# Designing a minibinder for a Brassica La-type RNA-binding domain

The target is an HTH La-type RNA-binding domain-containing protein from Brassica.

Target sequence: MTVSDFSDIPHLRRLALVSDLSSRIVSQIEYYFSDENLVSDDYLKSLMDNQGWVDVFFIAEFRRIKALTDDIDLILRSMGSSTTVEVQVLRLRKRHGWERWILP

Starting binder sequence: MKSIYDLPEEEIEEMKKALRELLKESESMSADDFEEELLELAEFFDRNGRYIILLKAKFEKLRRSKSMSEEERKEAIRRQIEIMIQALEKDR

The predicted pose of the binder on its target:
Amino acid sequence: MTVSDFSDIPHLRRLALVSDLSSRIVSQIEYYFSDENLVSDDYLKSLMDNQGWVDVFFIAEFRRIKALTDDIDLILRSMGSSTTVEVQVLRLRKRHGWERWILP
Amino acid sequence: MKSIYDLPEEEIEEMKKALRELLKESESMSADDFEEELLELAEFFDRNGRYIILLKAKFEKLRRSKSMSEEERKEAIRRQIEIMIQALEKDR
Repeated sequence: MTVSDFSDIPHLRRLALVSDLSSRIVSQIEYYFSDENLVSDDYLKSLMDNQGWVDVFFIAEFRRIKALTDDIDLILRSMGSSTTVEVQVLRLRKRHGWERWILP
Repeated sequence: MKSIYDLPEEEIEEMKKALRELLKESESMSADDFEEELLELAEFFDRNGRYIILLKAKFEKLRRSKSMSEEERKEAIRRQIEIMIQALEKDR
């Protein structure tokens, strides 16, 4: 017995596409806030306030994020599942160790 | 609607050139004039105005600092320009 590709059921295909999109958003933003990126990303560090928060609208302007979505609410909802980036209202922050990255 | 990351390559190169020229000219400028020139360039390229608001807030803090000399203030502005050039070069 073979199971049909779930893409033949329209609402399931939409749910799978949204789940995949959300996963890509999370992976990309987690990379931005990773130590690997932050060591050399002075621009992103310059966007942080004195508590490490970055306005989501700056993140949404990044080309790789714009290629995925224009929907701010989707970005914020997607990031709710992140264990390395935290969300507060319209702001994002590296969850652990953000203090290290605040520029003088 | 368009971010600086969506600009044609030619416009990005023009902005980087203008920023580098401003760095060179900064030696003969007051910190106030230097700040004003940078903000004018940034307003030309920041269509949504969010980055400009952030820059103005940073520069207000520099202006209000009692411990920062004029030359230290100019160096902080130069550092900001270097950050902006790197932002235009990095594919994000």

Every structure and binding outcome here is a computational prediction, and none comes from an assay.

## Helix 4 and the loops at either end

The first candidate carries Q86K, in helix 4 of the binder, where the glutamine only grazes the target's S40 and D42. Binding is predicted to worsen, so the starting design remains the parent sequence. The lysine does form a salt bridge with D42. Elsewhere, though, the binder's N48 loses its hydrogen bond to the target's E61, and the binder's Y5 trades target F62 for Y43. These shifts may cost more than the new charge pair brings.

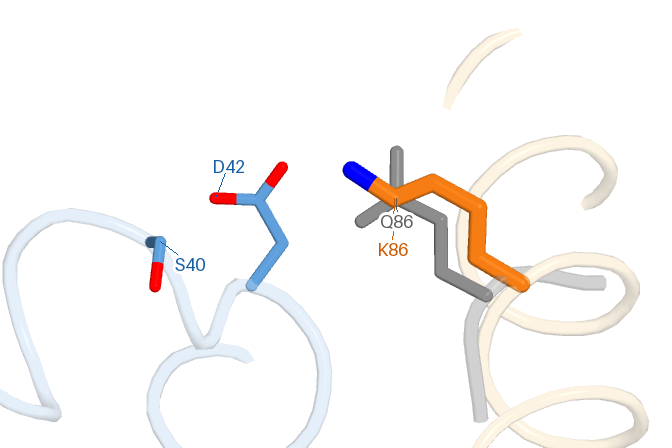
Q86K beside the target's S40 and D42, with the old side chain in gray, the new one in orange and target residues in blue. Each close-up shows one of several predicted models, with close polar atoms joined by dashes; the description keeps to bonds found in a majority of the models.

Next come D6A and A87K together. The binder's D6, in the N-terminal loop, forms a salt bridge with the target's K66, while A87 in helix 4 rests against the target's Y43. Following these mutations, the binder is expected to bind far less tightly, and the parent stays. No reliable bound arrangement emerges. Losing the salt bridge could be responsible, as could pushing a long, charged lysine into a space that holds a methyl group.

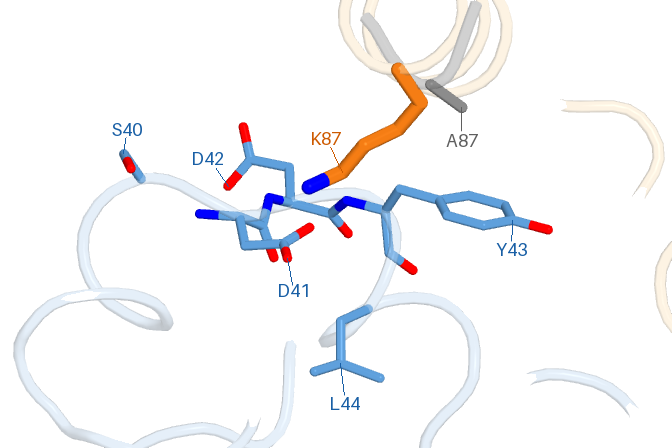
A87K, with the variant laid onto the parent's pose, near target residues D41, D42, Y43 and L44.

Another candidate pairs M1N with D91K. The binder's M1 has no lasting contact with the target, whereas D91, in the C-terminal loop, forms a salt bridge with the target's R64. With both mutations, predicted affinity falls, and neither is kept. N1 only brushes the target's E61, and K91 its R63. The binder's S3 and Y5 lose their hold on E61, Y5 moves from F62 to Y43, and the binder's D6 ends up near the like-charged E61. A positive charge beside the target's arginines is a plausible culprit, though the N-terminal rearrangement may matter too.

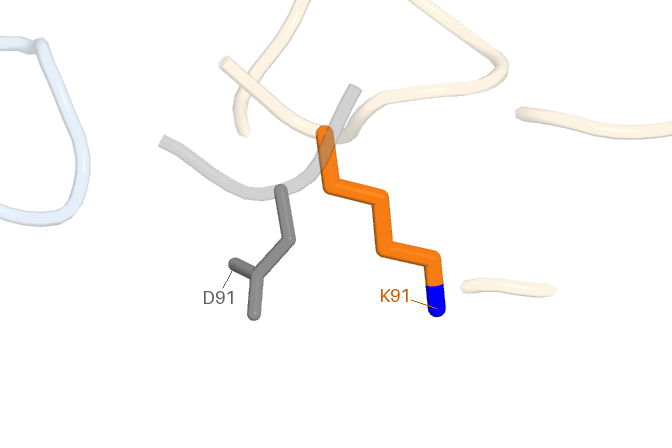
D91K, with the old binder laid onto the new pose and no target residue close enough to be drawn.

A87I enlarges the helix 4 alanine that lies against the target's Y43. Per the model, it probably impairs recognition of the target severely, and it is dropped. The binder has no dependable docked position. Isoleucine is nonpolar like alanine, so the likely trouble is its branched bulk. That would also fit the earlier result with lysine.

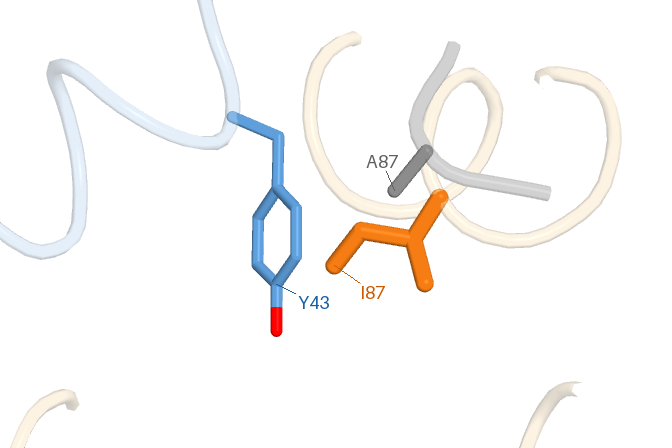
A87I next to the target's Y43.

The Y5N, D6I variant is built from the same parent, in which the binder's Y5 leans on target E61 and F62, and D6 pairs with K66. Toward the target, it is predicted to be neither stronger nor weaker, so the parent stands. N5 lies against Y43 and F62, and I6 covers E61, F62 and K66, while the binder's N48 loses its hydrogen bond to E61. New packing may offset the lost polar contacts. The D6 salt bridge appears replaceable, at least in this combination.

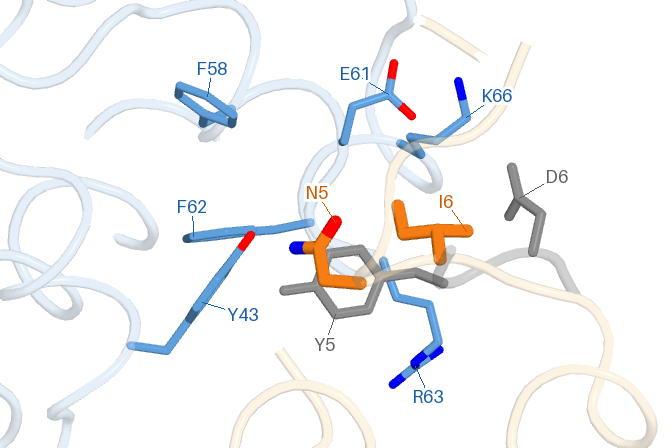
Y5N and D6I, with the old binder laid onto the new pose, near the target's Y43, E61, F62 and K66.

## Helix 3 and the terminal loops

R50F changes an arginine in the binder's helix 3 that lies across the target's F57 and F58. Computed binding worsens, and the arginine stays. The phenylalanine touches the same rings, but the binder's N48 no longer hydrogen bonds to the target's E61. Arginine can lie flat on an aromatic ring while offering a positive charge to a nearby acid, which may suit this spot better than a purely nonpolar side chain.

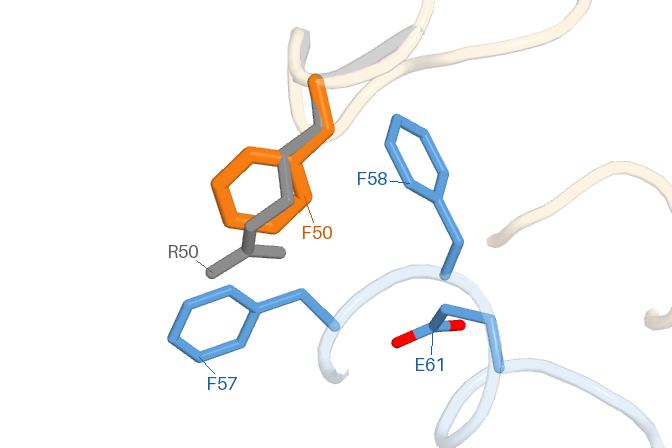
R50F with the target's F57, F58 and E61.

K90Y and R92E both alter the binder's C-terminal loop. K90 hydrogen bonds to the target's N37 and rests on D41. R92 forms a salt bridge with D41, nestles against Y43 and F62, and makes backbone-to-backbone hydrogen bonds with R63 and R64. Following the two mutations, the binder is predicted to bind much less tightly, and both are discarded. The model cannot place it with any certainty. The pair removes both positive charges beside D41 and adds a negative one, so repulsion is a reasonable guess, though neither mutation is tested alone.

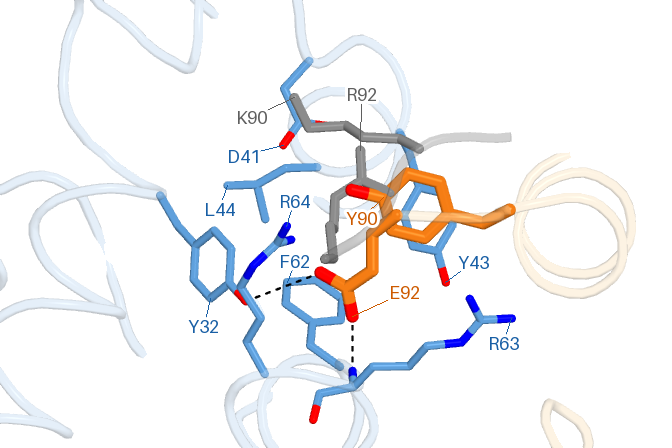
R92E and K90Y among target residues Y32, D41, Y43, F62, R63 and R64.

Y5H puts a smaller ring in place of the binder tyrosine that touches the target's E61 and F62. With it, modelled affinity stays about where it was, and the parent is unchanged. The histidine keeps the F62 contact and gives up E61. As the asparagine variant also suggests, this position does not seem to need a full tyrosine.

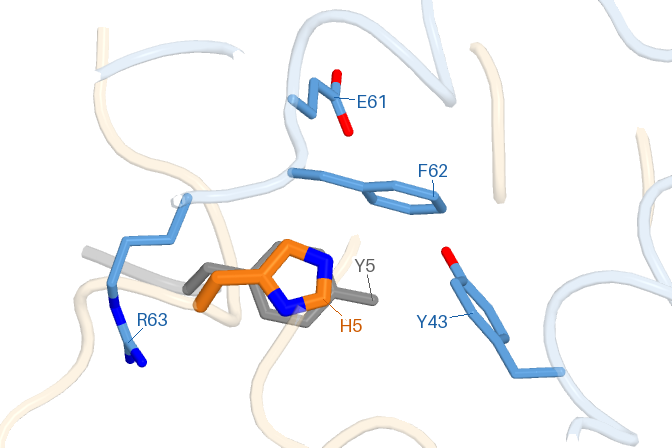
Y5H near the target's Y43, E61, F62 and R63.

The next candidate combines L54V and D91E. The binder's L54, in helix 3, sits against the target's L47 and F58, and D91 pairs with R64. Per the model, the combination probably impairs recognition, so it is left behind. The shorter valine reaches F58 but not L47. The glutamate keeps the negative charge yet hardly meets R64. Both positions appear sensitive to side-chain length, but their shares of the loss cannot be separated.

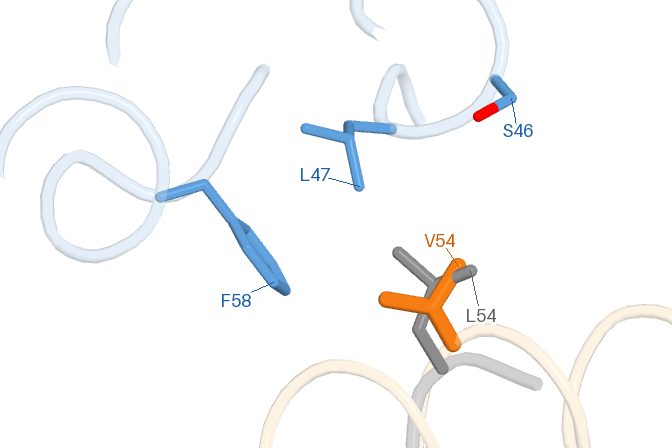
L54V facing the target's S46, L47 and F58.

## Position 83 and the C-terminus

The I83E variant replaces a helix 4 isoleucine that fits against the target's D42, Y43 and S46. It is predicted to be by far the weaker binder, and the parent stays. No convincing complex is found. Glutamate would bring a negative charge close to D42 and remove a compact nonpolar surface, and either could be costly.

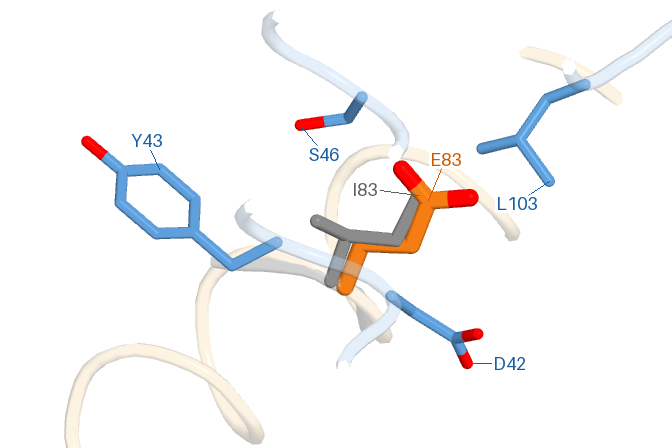
I83E, with the variant laid onto the parent's pose, beside the target's D42, Y43, S46 and L103.

I83M tries an uncharged residue at the same contact with target D42, Y43 and S46. Predicted binding worsens sharply, and this mutation is also set aside. Again the binder finds no trustworthy placement, so charge cannot be the whole story here. Methionine and glutamate both reach farther than isoleucine, which suggests that the site has little room for a long side chain.

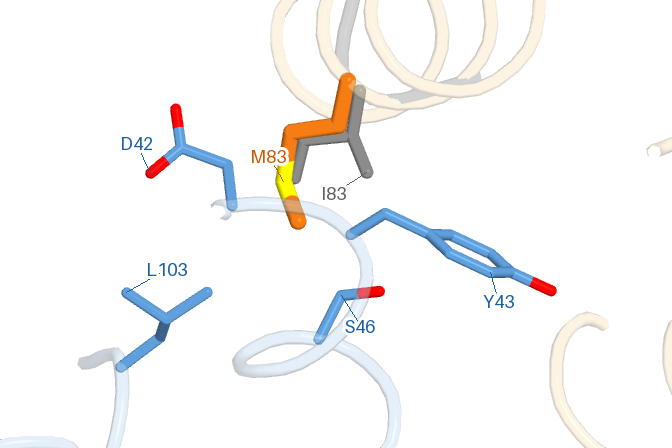
I83M, with the variant laid onto the parent's pose, beside the target's D42, Y43, S46 and L103.

Y51D and R92F arrive together. The binder's Y51, in helix 3, contacts the target's Y43, L47 and F58, while R92 pairs with D41 and lies against Y43 and F62. Following these mutations, the binder is expected to hold the target far less tightly, and neither is adopted. Its position on the target becomes uncertain. Aspartate puts a charge on a largely nonpolar patch, and phenylalanine has no polar group to offer D41. Either might account for the result.

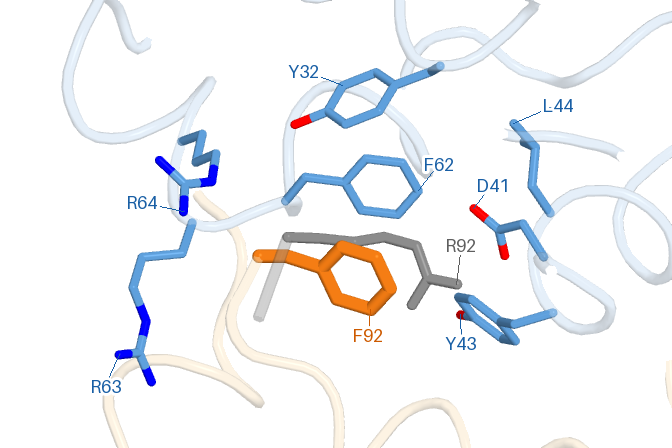
R92F, with the variant laid onto the parent's pose, among the target's Y32, D41, Y43, F62 and R64.

R92M changes only the terminal arginine, with its salt bridge to the target's D41 and its contacts with Y43, F62 and the backbone of R63 and R64. Computed affinity falls steeply, so the parent is retained. The model settles on no clear binding mode. Methionine preserves much of arginine's length but cannot make a comparable bond to D41, hinting that nonpolar contact alone is insufficient here.

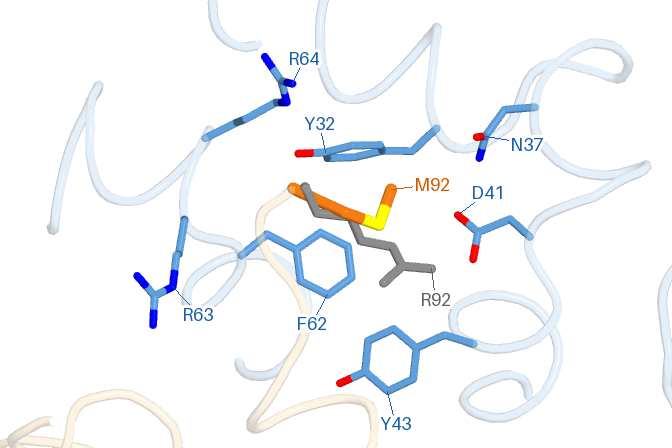
R92M near target residues Y32, D41, Y43, F62 and R64.

R92Y replaces the same arginine, wedged among the target's D41, Y43 and F62. Per the model, it probably enhances recognition greatly, and this candidate becomes the parent sequence. The tyrosine hydrogen bonds to D41 and sits against Y32, D41, Y43 and F62. It keeps the backbone pairing with R64 and adds a backbone hydrogen bond to the target's Y32. Next door, the binder's D91 gains a salt bridge with R63 and a backbone hydrogen bond to R64.

The likely explanation is that tyrosine does two jobs: its ring fits an aromatic pocket, and its hydroxyl satisfies D41. A positive charge is apparently unnecessary, but the methionine, phenylalanine and glutamate candidates all lack a hydrogen bond donor on this side chain.

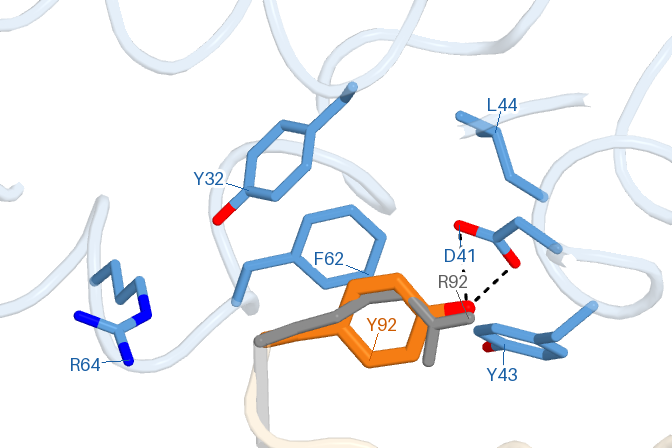
R92Y among the target's Y32, D41, Y43, F62 and R64.

The K90R, Y92W variant is built from this new parent, where the binder's K90 touches target N37 and D41, and Y92 fills the pocket just described. It is modelled as much the weaker binder, so Y92 stays. R90 forms a salt bridge with D41, but W92 retains only the backbone pairing with R64. The binder's D91 loses its salt bridge with R63, while Y5 picks up contacts with that residue. Tryptophan may be too large for the pocket, with its donor poorly placed for D41, although R90 could also contribute.

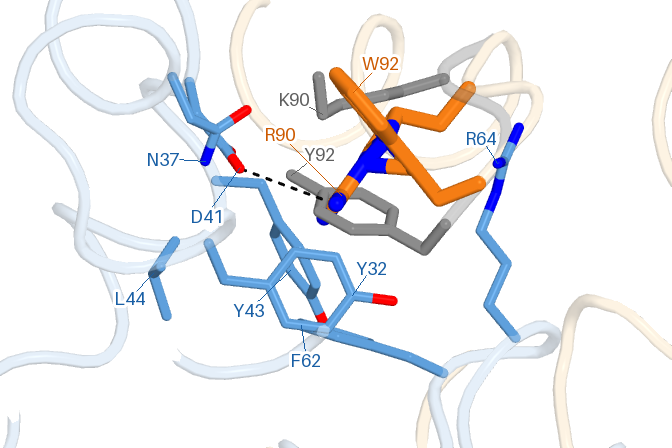
Y92W and K90R near the target's Y32, N37, D41, Y43, F62 and R64.

## Helix 4 and the neighboring loops

I83P returns to the binder isoleucine that meets the target's D42, Y43 and S46. Predicted binding holds, and the parent keeps its isoleucine. Proline still touches D42 and S46 but no longer Y43. It often disrupts helices, yet its compact, nonpolar ring seems acceptable here. This supports the idea that length hurt the earlier substitutions, though those were made before R92Y.

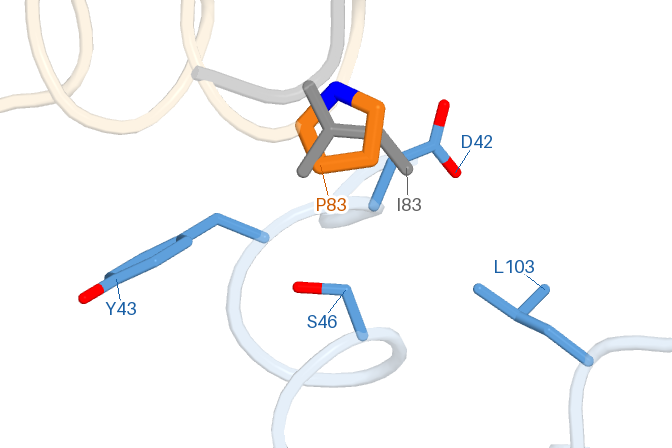
I83P beside the target's D42, Y43, S46 and L103.

M1P comes with K90R. In the current parent, the binder's M1 skims the target's E61 and K66, while K90 hydrogen bonds to N37 and rests on D41. Following both mutations, the binder is expected to bind about as tightly as the parent, and neither is carried forward. P1 makes no consistent contact, and the binder's Y5 slips off E61. R90 keeps the lysine's contacts and adds hydrogen bonds to S40. Since arginine is tolerated here, tryptophan is the likelier cause of the loss seen with K90R and Y92W.

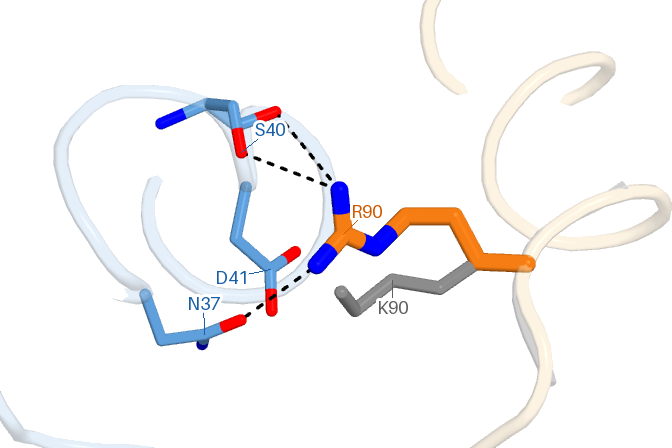
K90R with the target's N37, S40 and D41.

Another candidate joins Y5H with A87G. The binder's Y5 lies against the target's E61 and F62, and A87 against Y43. With these mutations, predicted affinity rises, and both enter the parent sequence. H5 hydrogen bonds to Y43 and contacts Y43, E61 and F62. G87 scarcely reaches Y43, and the binder's D91 loses its salt bridge with R63. Removing the methyl group may give Y43 room to meet the histidine. Y5H alone made little difference in the earlier parent, but A87G is never tested alone, so the gain belongs to the pair.

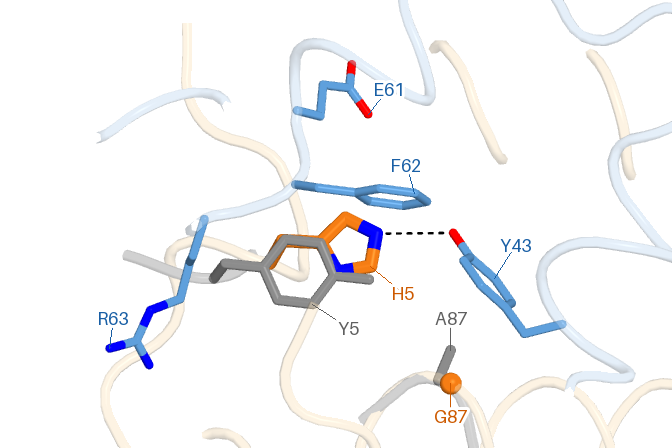
Y5H and A87G with the target's Y43, E61, F62 and R63.

## The resulting complex

The best design overall carries Y5H, A87G and R92Y. It is predicted to bind far better than the starting design, with a confidently modelled interface.

Final binder sequence: MKSIHDLPEEEIEEMKKALRELLKESESMSADDFEEELLELAEFFDRNGRYIILLKAKFEKLRRSKSMSEEERKEAIRRQIEIMIQGLEKDY

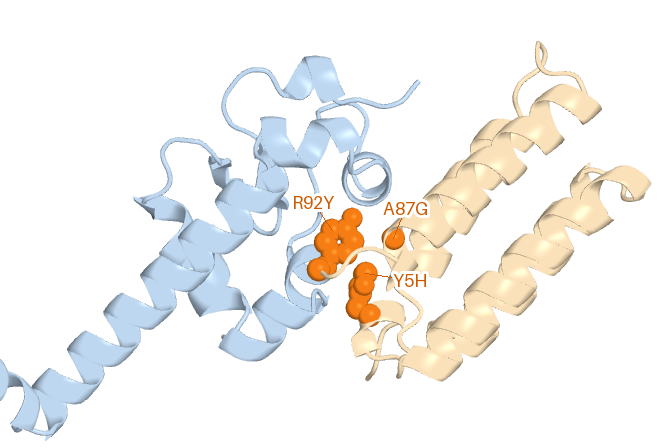
The whole final complex, with the target in pale blue, the binder in pale orange and the side chains that differ from the start as orange spheres.

## What this target wants from a binder

The predictions favor tyrosine at binder position 92, with a ring to sit among the target's Y32, Y43 and F62 and a hydroxyl for D41. Beside it, they favor aspartate at 91 for the target's R64, and lysine or arginine at 90 for N37 and D41.

Near the target's Y43, compact side chains do best: isoleucine or proline at binder position 83, and alanine or glycine at 87, the glycine together with histidine at 5. Positions 5 and 6 otherwise tolerate some change. In helix 3, the predictions support keeping R50, Y51 and L54 over the target's L47, F57 and F58, although the evidence for Y51 and L54 comes from paired mutations.

They disfavor bulk at 87, long side chains at 83, and methionine or probably tryptophan at 92. They also caution against chasing a single contact, since Q86K gains a salt bridge with the target's D42 and is still predicted to bind less well.